The target is a DUF5640 domain-containing protein from Planococcaceae, and the binder is a nanobody.

Target sequence: MKWMRVLPIVLLTFLLAACGDSQLNLEGEWDANGSDGVAGSFDFKNNDLLTMDFGAMKFSYEWEVKGNQLHIVDKKDGEVKRDYFYEIEQHDKENITLYELDEDGKRVEGATIKLSK
Starting nanobody, numbered sequentially along the chain as shown: QVQLVESGGGLVQAGASLRLSCAASGSISSSAFLIFGWYRQAPGKQRELVAAIIVRDERTNYADSVKGRFTISRDRAKNMVYLQMNSLKPEDTAVYYCNFRPLFTEDDSDSWGQGTQVTVSS

Backbone model:
Amino acid sequence: MKWMRVLPIVLLTFLLAACGDSQLNLEGEWDANGSDGVAGSFDFKNNDLLTMDFGAMKFSYEWEVKGNQLHIVDKKDGEVKRDYFYEIEQHDKENITLYELDEDGKRVEGATIKLSK
Amino acid sequence: QVQLVESGGGLVQAGASLRLSCAASGSISSSAFLIFGWYRQAPGKQRELVAAIIVRDERTNYADSVKGRFTISRDRAKNMVYLQMNSLKPEDTAVYYCNFRPLFTEDDSDSWGQGTQVTVSS
Repeated sequence: MKWMRVLPIVLLTFLLAACGDSQLNLEGEWDANGSDGVAGSFDFKNNDLLTMDFGAMKFSYEWEVKGNQLHIVDKKDGEVKRDYFYEIEQHDKENITLYELDEDGKRVEGATIKLSK
Repeated sequence: QVQLVESGGGLVQAGASLRLSCAASGSISSSAFLIFGWYRQAPGKQRELVAAIIVRDERTNYADSVKGRFTISRDRAKNMVYLQMNSLKPEDTAVYYCNFRPLFTEDDSDSWGQGTQVTVSS
């Protein structure tokens, strides 16, 4: 029972979360510029709607963030048809890089999207 | 670097169909949201995007002026992207271009090919 008062270590975990003072928050409209030619506007709305706007044409997805990963989902009739995973690197409140992840959770070489406000 | 070659244009009468082809040489990125687009430019007008496909998941969208008449599609095995143009109208007369960057600046002018002329007579 002497542990295991490792509860003070849990407090340090909260301090690490506080180090993300700018907080990881994708909500809102971002200019998107991909390393492979993707360019447009990404609007991460409340309630899990993502709109990708490429000028006169728009595409809608669902999105969620768990930890430092962005999950983008294409559903039809309540079923997942496709999904995509990105690792989020936040540089500041207005600049984020998304790194595409493969099925093993490893970064795909040269597959990035830069989001800026 | 991907190289793109447009073909399949011609002179047709209103109501006819044409199928444009875009041959890609080299590797196309596997990025989830890479957009492939068909653009057109009529004399005295700016280049406009008329059809787009997200390469990996093949979701499509169209300009209002061509919805229901034009269909964009992809053949992954042949590295081809197509534009099926049905019920052609004189206002569809333009040079047609393919490109995988739906938003372009003047600095990207080197990425445009010669295009393929489509002329629709009344």

None of the structures or effects I describe has been tested in the lab; all of them are predictions from computer models.

The first mutant carries two mutations in CDR2, aspartate 57 to lysine and arginine 59 to asparagine. It is predicted to bind less strongly than the starting design, which stays as the template. In that template, the binder's Asp57 hydrogen-bonds to the target's Tyr61 and Tyr84 and lies against Arg82, with Asp74 close by. Arg59 packs on the target's Phe59, Tyr61 and Asp74 and hydrogen-bonds to the backbone of Ser60. In the mutant, neither new side chain is placed with confidence. One possible reason is that Lys57 brings a positive charge up to Arg82, but this pair alone can't tell us which mutation does the harm.

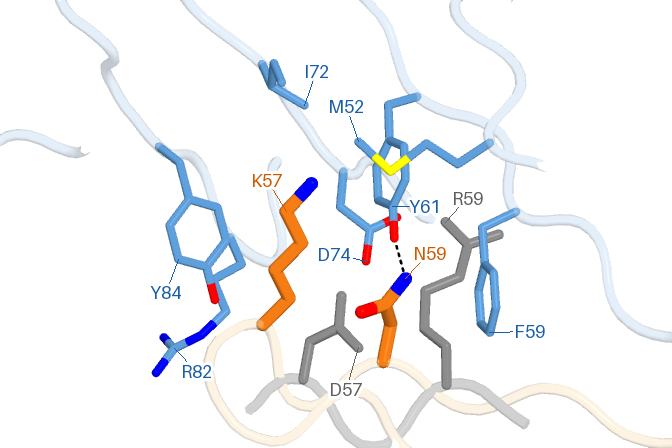
Close-up of aspartate 57 to lysine and arginine 59 to asparagine, with old side chains in gray, new ones in orange and target residues, including Tyr61, Asp74, Arg82 and Tyr84, in blue. Only one of the repeated predictions is pictured each time, with dashes for its possible hydrogen bonds; a bond that most other predictions lack is treated as absent in the text.

Next, arginine 59 to asparagine on its own. On the target: probable improvement, and this mutant becomes the template. Asn59 keeps only the packing on the target's Phe59, while its neighbor Asp57 now also packs on Tyr61 and Tyr84. Perhaps the smaller side chain leaves Asp57 more room. The comparison with the first mutant is useful: asparagine 59 is predicted to help alone, so lysine 57 looks like the harmful partner there.

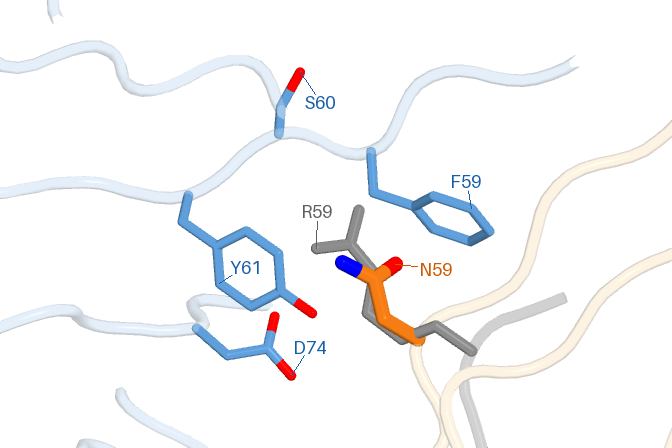
Close-up of arginine 59 to asparagine, with the target's Phe59, Ser60, Tyr61 and Asp74.

Now to CDR3, and aspartate 108 to proline. After this mutation, the binder is expected to hold on to the target much more loosely than the template does, so the template stays. Asp108 makes no steady contact with the target in this template, and Pro108 has no reliable placement, so the contacts don't explain the size of the loss. Proline is a rigid residue, and it may simply not suit this loop.

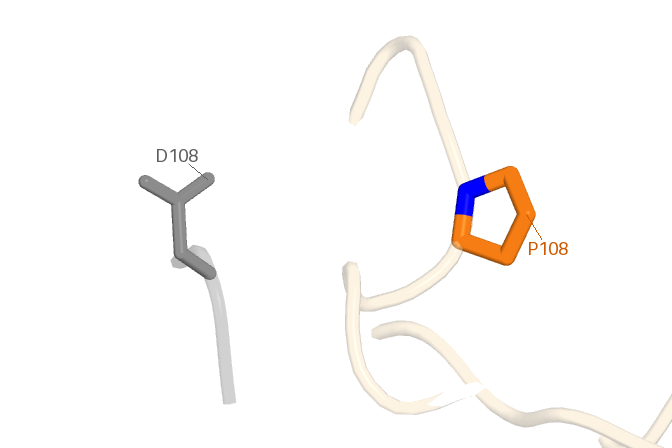
Close-up of aspartate 108 to proline, laid onto the template's pose, with no target residue close enough to be drawn.

The next mutant changes CDR1 twice: serine 29 to aspartate and phenylalanine 33 to aspartate. It is predicted to bind far less strongly, and the template is kept. Ser29 only grazes the target's Asp36. Phe33 is much busier, packing on the target's Met52, Tyr61, Tyr84, Tyr86 and Ile113. The model can't settle either aspartate. A small, charged side chain is likely a poor replacement for an aromatic ring in such greasy surroundings, though the two mutations aren't separated.

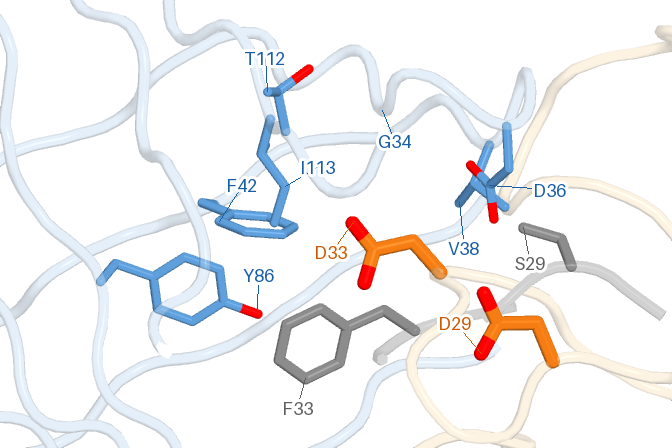
Close-up of serine 29 to aspartate and phenylalanine 33 to aspartate, laid onto the template's pose, with target residues including Asp36, Phe42, Tyr86 and Ile113.

Here we have isoleucine 54 to lysine in CDR2 together with phenylalanine 104 to alanine in CDR3. On the target: probable impairment, and a large one, so the template doesn't change. Ile54 packs on the target's Phe59, and the binder's Phe104 packs on the target's Phe54 and Gly55. Neither replacement gets a dependable position. Both mutations take away greasy surface, one by adding charge and the other by cutting size, and that may be the problem. Which matters more stays open.

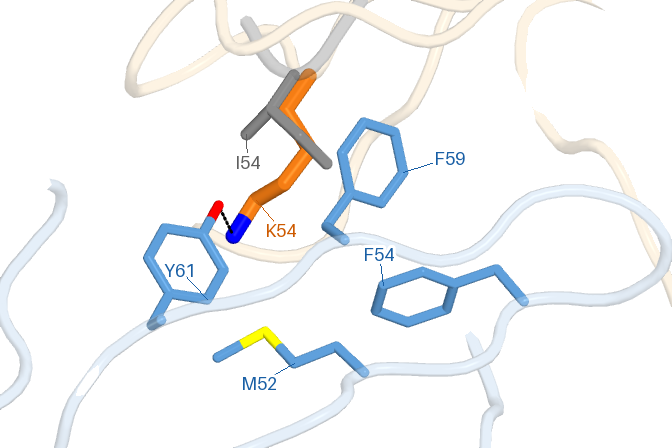
Close-up of isoleucine 54 to lysine, with the target's Met52, Phe54, Phe59 and Tyr61.

The next pair is leucine 34 to isoleucine in CDR1 and asparagine 59 to alanine in CDR2. With both in place, the binder is predicted to hold on much more loosely than the template, which we keep. Leu34 packs on the target's Val38, and Asn59 packs on the target's Phe59. The modelled positions of the new side chains can't be trusted. Alanine is smaller than asparagine and lacks its polar group, which may cost something at 59, but leucine to isoleucine is a subtle change and the pair can't be split.

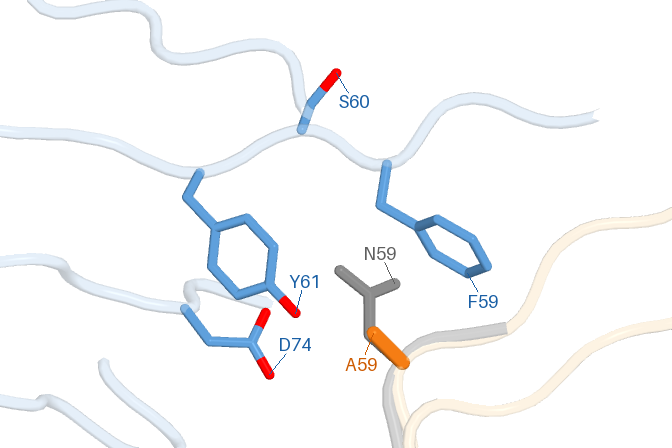
Close-up of asparagine 59 to alanine, laid onto the template's pose, with the target's Phe59, Ser60, Tyr61 and Asp74.

Phenylalanine 33 comes up again, this time to histidine, along with isoleucine 54 to phenylalanine. This mutant is expected to bind far less strongly, and the template stands. Phe33 still sits among the target's Met52, Tyr61, Tyr84, Tyr86 and Ile113, and Ile54 still packs on its Phe59. Again the model offers no trustworthy arrangement for the replacements. Histidine is aromatic but more polar than phenylalanine, so greasiness may count at 33 as well as the ring. The bulkier phenylalanine at the binder's position 54 could equally be at fault.

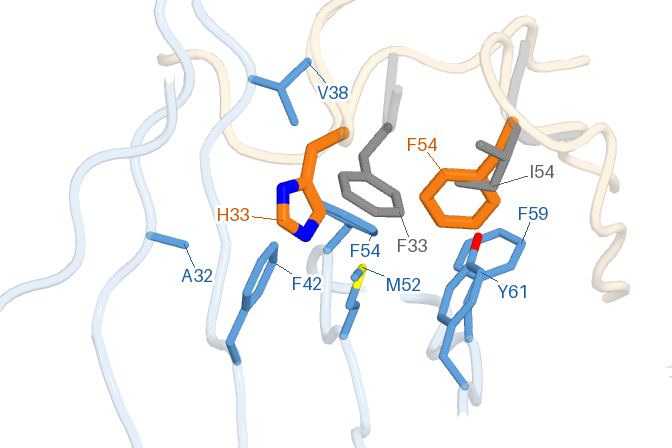
Close-up of phenylalanine 33 to histidine and isoleucine 54 to phenylalanine, laid onto the template's pose, with target residues including Phe42, Met52, Phe59 and Tyr61.

Two positions we've met return with leucine 34 to lysine and isoleucine 54 to valine. On the target: probable improvement, and this pair is carried forward in a new template. Lys34 gives up the packing on the target's Val38 and finds no steady partner. Val54, slightly smaller than isoleucine, still packs on Phe59. The whole pose shifts: the binder's Ile35, Ala52 and Arg101 now pack on the target's Met57, while Ser31 loses its hydrogen bond to Asp36 and Asn61 its packing on Met57. The gain may come from that new packing, but we can't assign it to either mutation.

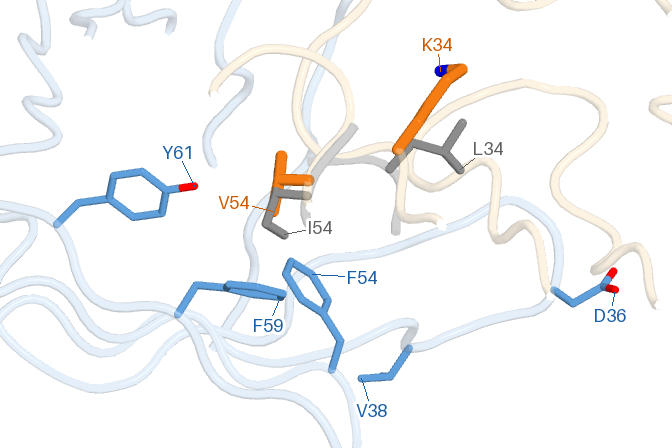
Close-up of leucine 34 to lysine and isoleucine 54 to valine, with the target's Asp36, Val38, Phe54, Phe59 and Tyr61.

Next, arginine 56 to isoleucine in CDR2 and aspartate 108 to serine in CDR3. After these, the binder is predicted to hold on more loosely than the template, so the template stays. Arg56 forms a salt bridge with the target's Glu100 and packs on Tyr84; Ile56 keeps the Tyr84 packing and adds Arg82, but loses the salt bridge. Asp108 now hydrogen-bonds to the target's Ser35, both side chain and backbone, whereas Ser108 only brushes it. Losing those hydrogen bonds may hurt, though the two effects are mixed.

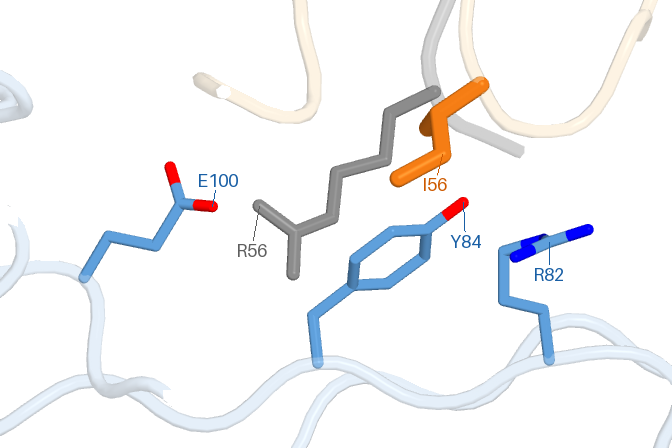
Close-up of arginine 56 to isoleucine, with the target's Arg82, Tyr84 and Glu100.

This mutant combines alanine 32 to leucine in CDR1 with aspartate 57 to leucine in CDR2. It is predicted to bind far less strongly, and we stay with the template. The binder's Ala32 uses its backbone to hydrogen-bond to the target's Glu100. Asp57 hydrogen-bonds to Tyr61 and Tyr84 and packs on both, as well as on Arg82. Neither leucine is confidently placed. A leucine side chain can't form hydrogen bonds, which may be why it fits badly at 57, but the bulk added at 32 could contribute too.

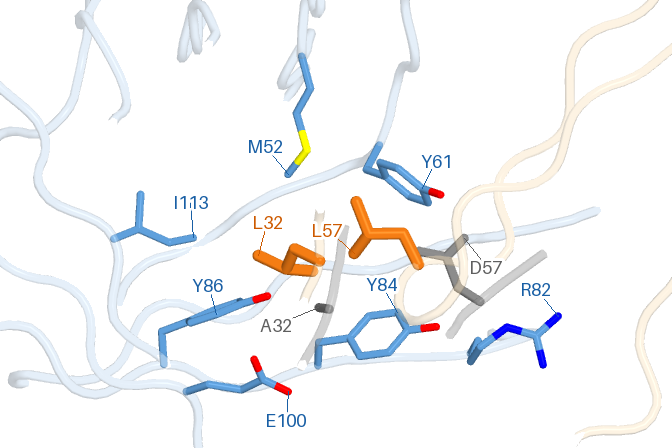
Close-up of alanine 32 to leucine and aspartate 57 to leucine, with target residues including Tyr61, Arg82, Tyr84 and Glu100.

Still in CDR2, we take isoleucine 53 to valine and valine 55 to phenylalanine. On the target: probable improvement, and the pair joins the template. Neither original residue has a steady contact. Afterwards Val53 just reaches the target's Phe59, and Phe55 still touches nothing steadily. The contacts don't explain this gain, so I'd leave it there.

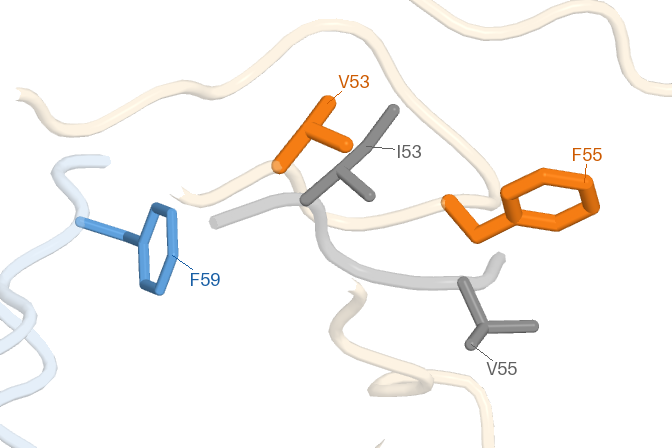
Close-up of isoleucine 53 to valine and valine 55 to phenylalanine, with the target's Phe59.

Position 56 is back, now as arginine 56 to aspartate, paired with proline 102 to asparagine in CDR3. With these, the binder is expected to hold on more tightly than the template, and it becomes the new one. Arg56 has its salt bridge with the target's Glu100, but also sits near Arg82, a like charge. Asp56 gives up the salt bridge and lies lightly against Arg82 and Tyr84. Having the opposite charge to Arg82 may help, which neither arginine nor isoleucine offers. Residue 102 has no steady contact before or after, and elsewhere the binder's Phe33 gains packing on Tyr84 and Tyr86. The credit remains shared.

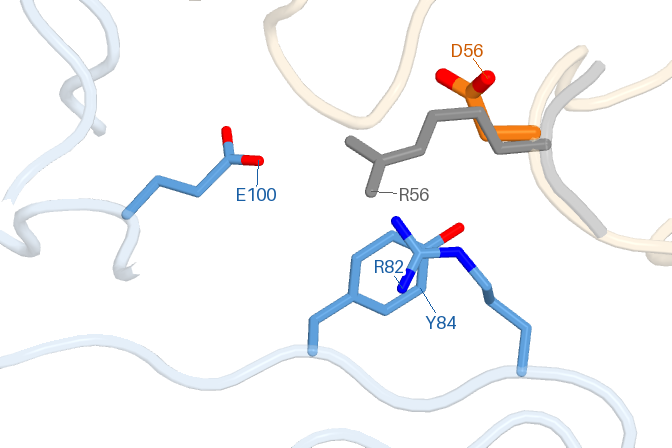
Close-up of arginine 56 to aspartate, with the target's Arg82, Tyr84 and Glu100.

A single mutation now, asparagine 61 to isoleucine, at the far end of CDR2. This mutant is predicted to bind less strongly, and the template holds. Asn61 packs on the target's Met57 and Lys58, and its side chain hydrogen-bonds to the backbone of Lys58. Ile61 keeps Met57 and picks up Phe59, so there's no shortage of greasy contact. What goes missing is the hydrogen bond, and that is the likeliest reason.

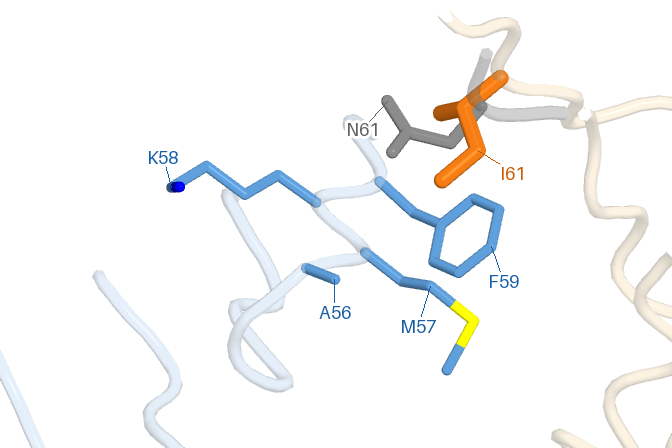
Close-up of asparagine 61 to isoleucine, with the target's Ala56, Met57, Lys58 and Phe59.

In CDR1, serine 31 to tyrosine comes with phenylalanine 33 to glutamate. On the target: probable impairment, again large, and the template is unchanged. Glu33 does find polar partners, a hydrogen bond to the target's Tyr61 and a salt bridge with its Arg82, but it sits near the like charge of Asp74 and loses Phe33's broad greasy packing. Tyr31 makes only glancing contacts, and the pose shifts. The new polar bonds probably don't repay the lost packing, though Tyr31 may share the blame.

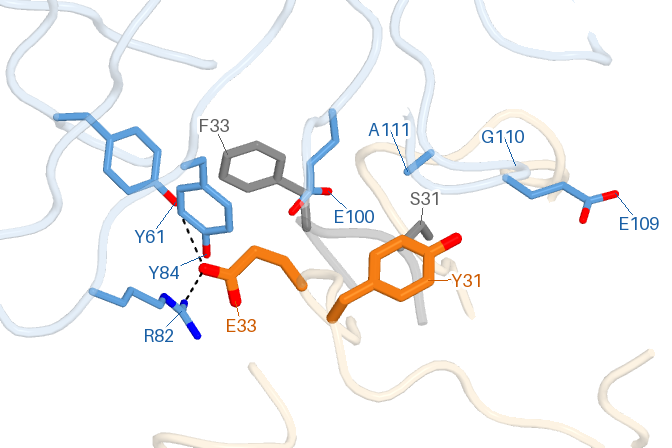
Close-up of serine 31 to tyrosine and phenylalanine 33 to glutamate, with target residues including Tyr61, Arg82, Tyr84 and Glu100.

Then alanine 52 to arginine in CDR2, with phenylalanine 104 to histidine in CDR3. After both, the binder is predicted to hold on much more loosely, and the template remains. Arg52 actually gains contacts: packing on the target's Phe59 besides Met57, and a hydrogen bond to the backbone of Phe54. Phe104, however, packs on the target's Ala32, Phe42, Phe54 and Ile113, and His104 trades all that for Ala111 and the backbone of Gly110. The more polar ring probably suits that greasy pocket less well, but arginine 52 isn't cleared.

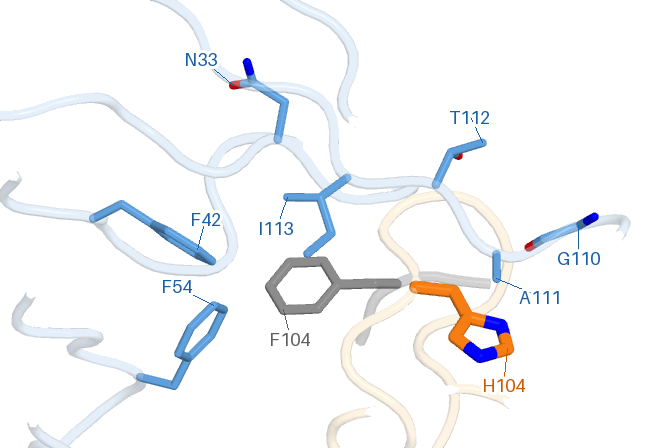
Close-up of phenylalanine 104 to histidine, with target residues including Asn33, Phe42, Phe54, Gly110 and Ile113.

We come to serine 30 to valine in CDR1 and glutamate 106 to aspartate in CDR3. This mutant is expected to bind more strongly, and it replaces the template. Both sites sit at the margin: Val30 loses faint touches on the target's Glu100 and Val108, and Asp106 keeps only a light one on Ser35. Elsewhere, the binder's Phe33 swaps Tyr61 for Phe54, Ala52 gains Phe59, and Asn59's backbone hydrogen-bonds to Asp74, while Ala32 loses Tyr84 and Glu100. With gains and losses so mixed, the contacts give no clear reason.

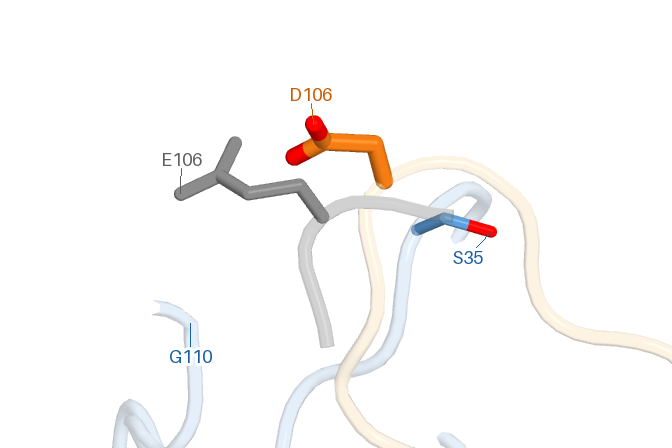
Close-up of glutamate 106 to aspartate, with the target's Ser35 and Gly110.

That mutant is the overall best, and it is predicted to bind far more strongly than the starting design.

Final nanobody: QVQLVESGGGLVQAGASLRLSCAASGSISVSAFKIFGWYRQAPGKQRELVAAVVFDDENTNYADSVKGRFTISRDRAKNMVYLQMNSLKPEDTAVYYCNFRNLFTDDDSDSWGQGTQVTVSS

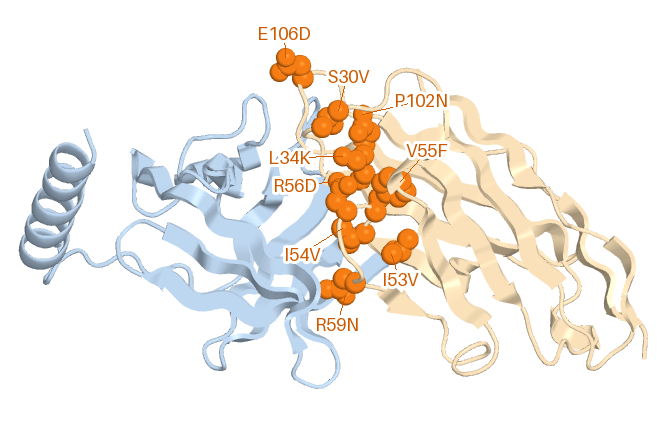
The whole final complex, with the target in pale blue, the binder in pale orange and the side chains that differ from the start as orange spheres.

So what does this target want from a binder? The predictions favor greasy aromatic rings at 33 and 104, set against the target's Met52 and Phe54 for the first and its Phe42, Phe54 and Ile113 for the second. Aspartate, glutamate and histidine at 33, and alanine and histidine at 104, all come with large predicted losses, though always alongside another mutation.

Around that core, they favor precise polar groups. Keep aspartate at 57, facing the target's Tyr61 and Tyr84; lysine looks harmful there, and leucine is suspect. Keep asparagine at 61 for the backbone of Lys58, and asparagine at 59, which is predicted to beat arginine. Keep aspartate at 108, near Ser35, and avoid proline there above all.

At 54, a modest greasy side chain such as valine suits the target's Phe59, while lysine and phenylalanine both appear in losing pairs. Aspartate at 56, near Arg82, and lysine at 34 belong to improved pairs, so treat them as promising rather than proven. In short, the predictions favor keeping charge out of the greasy center, and not trading a well-placed hydrogen bond for more grease at the edge.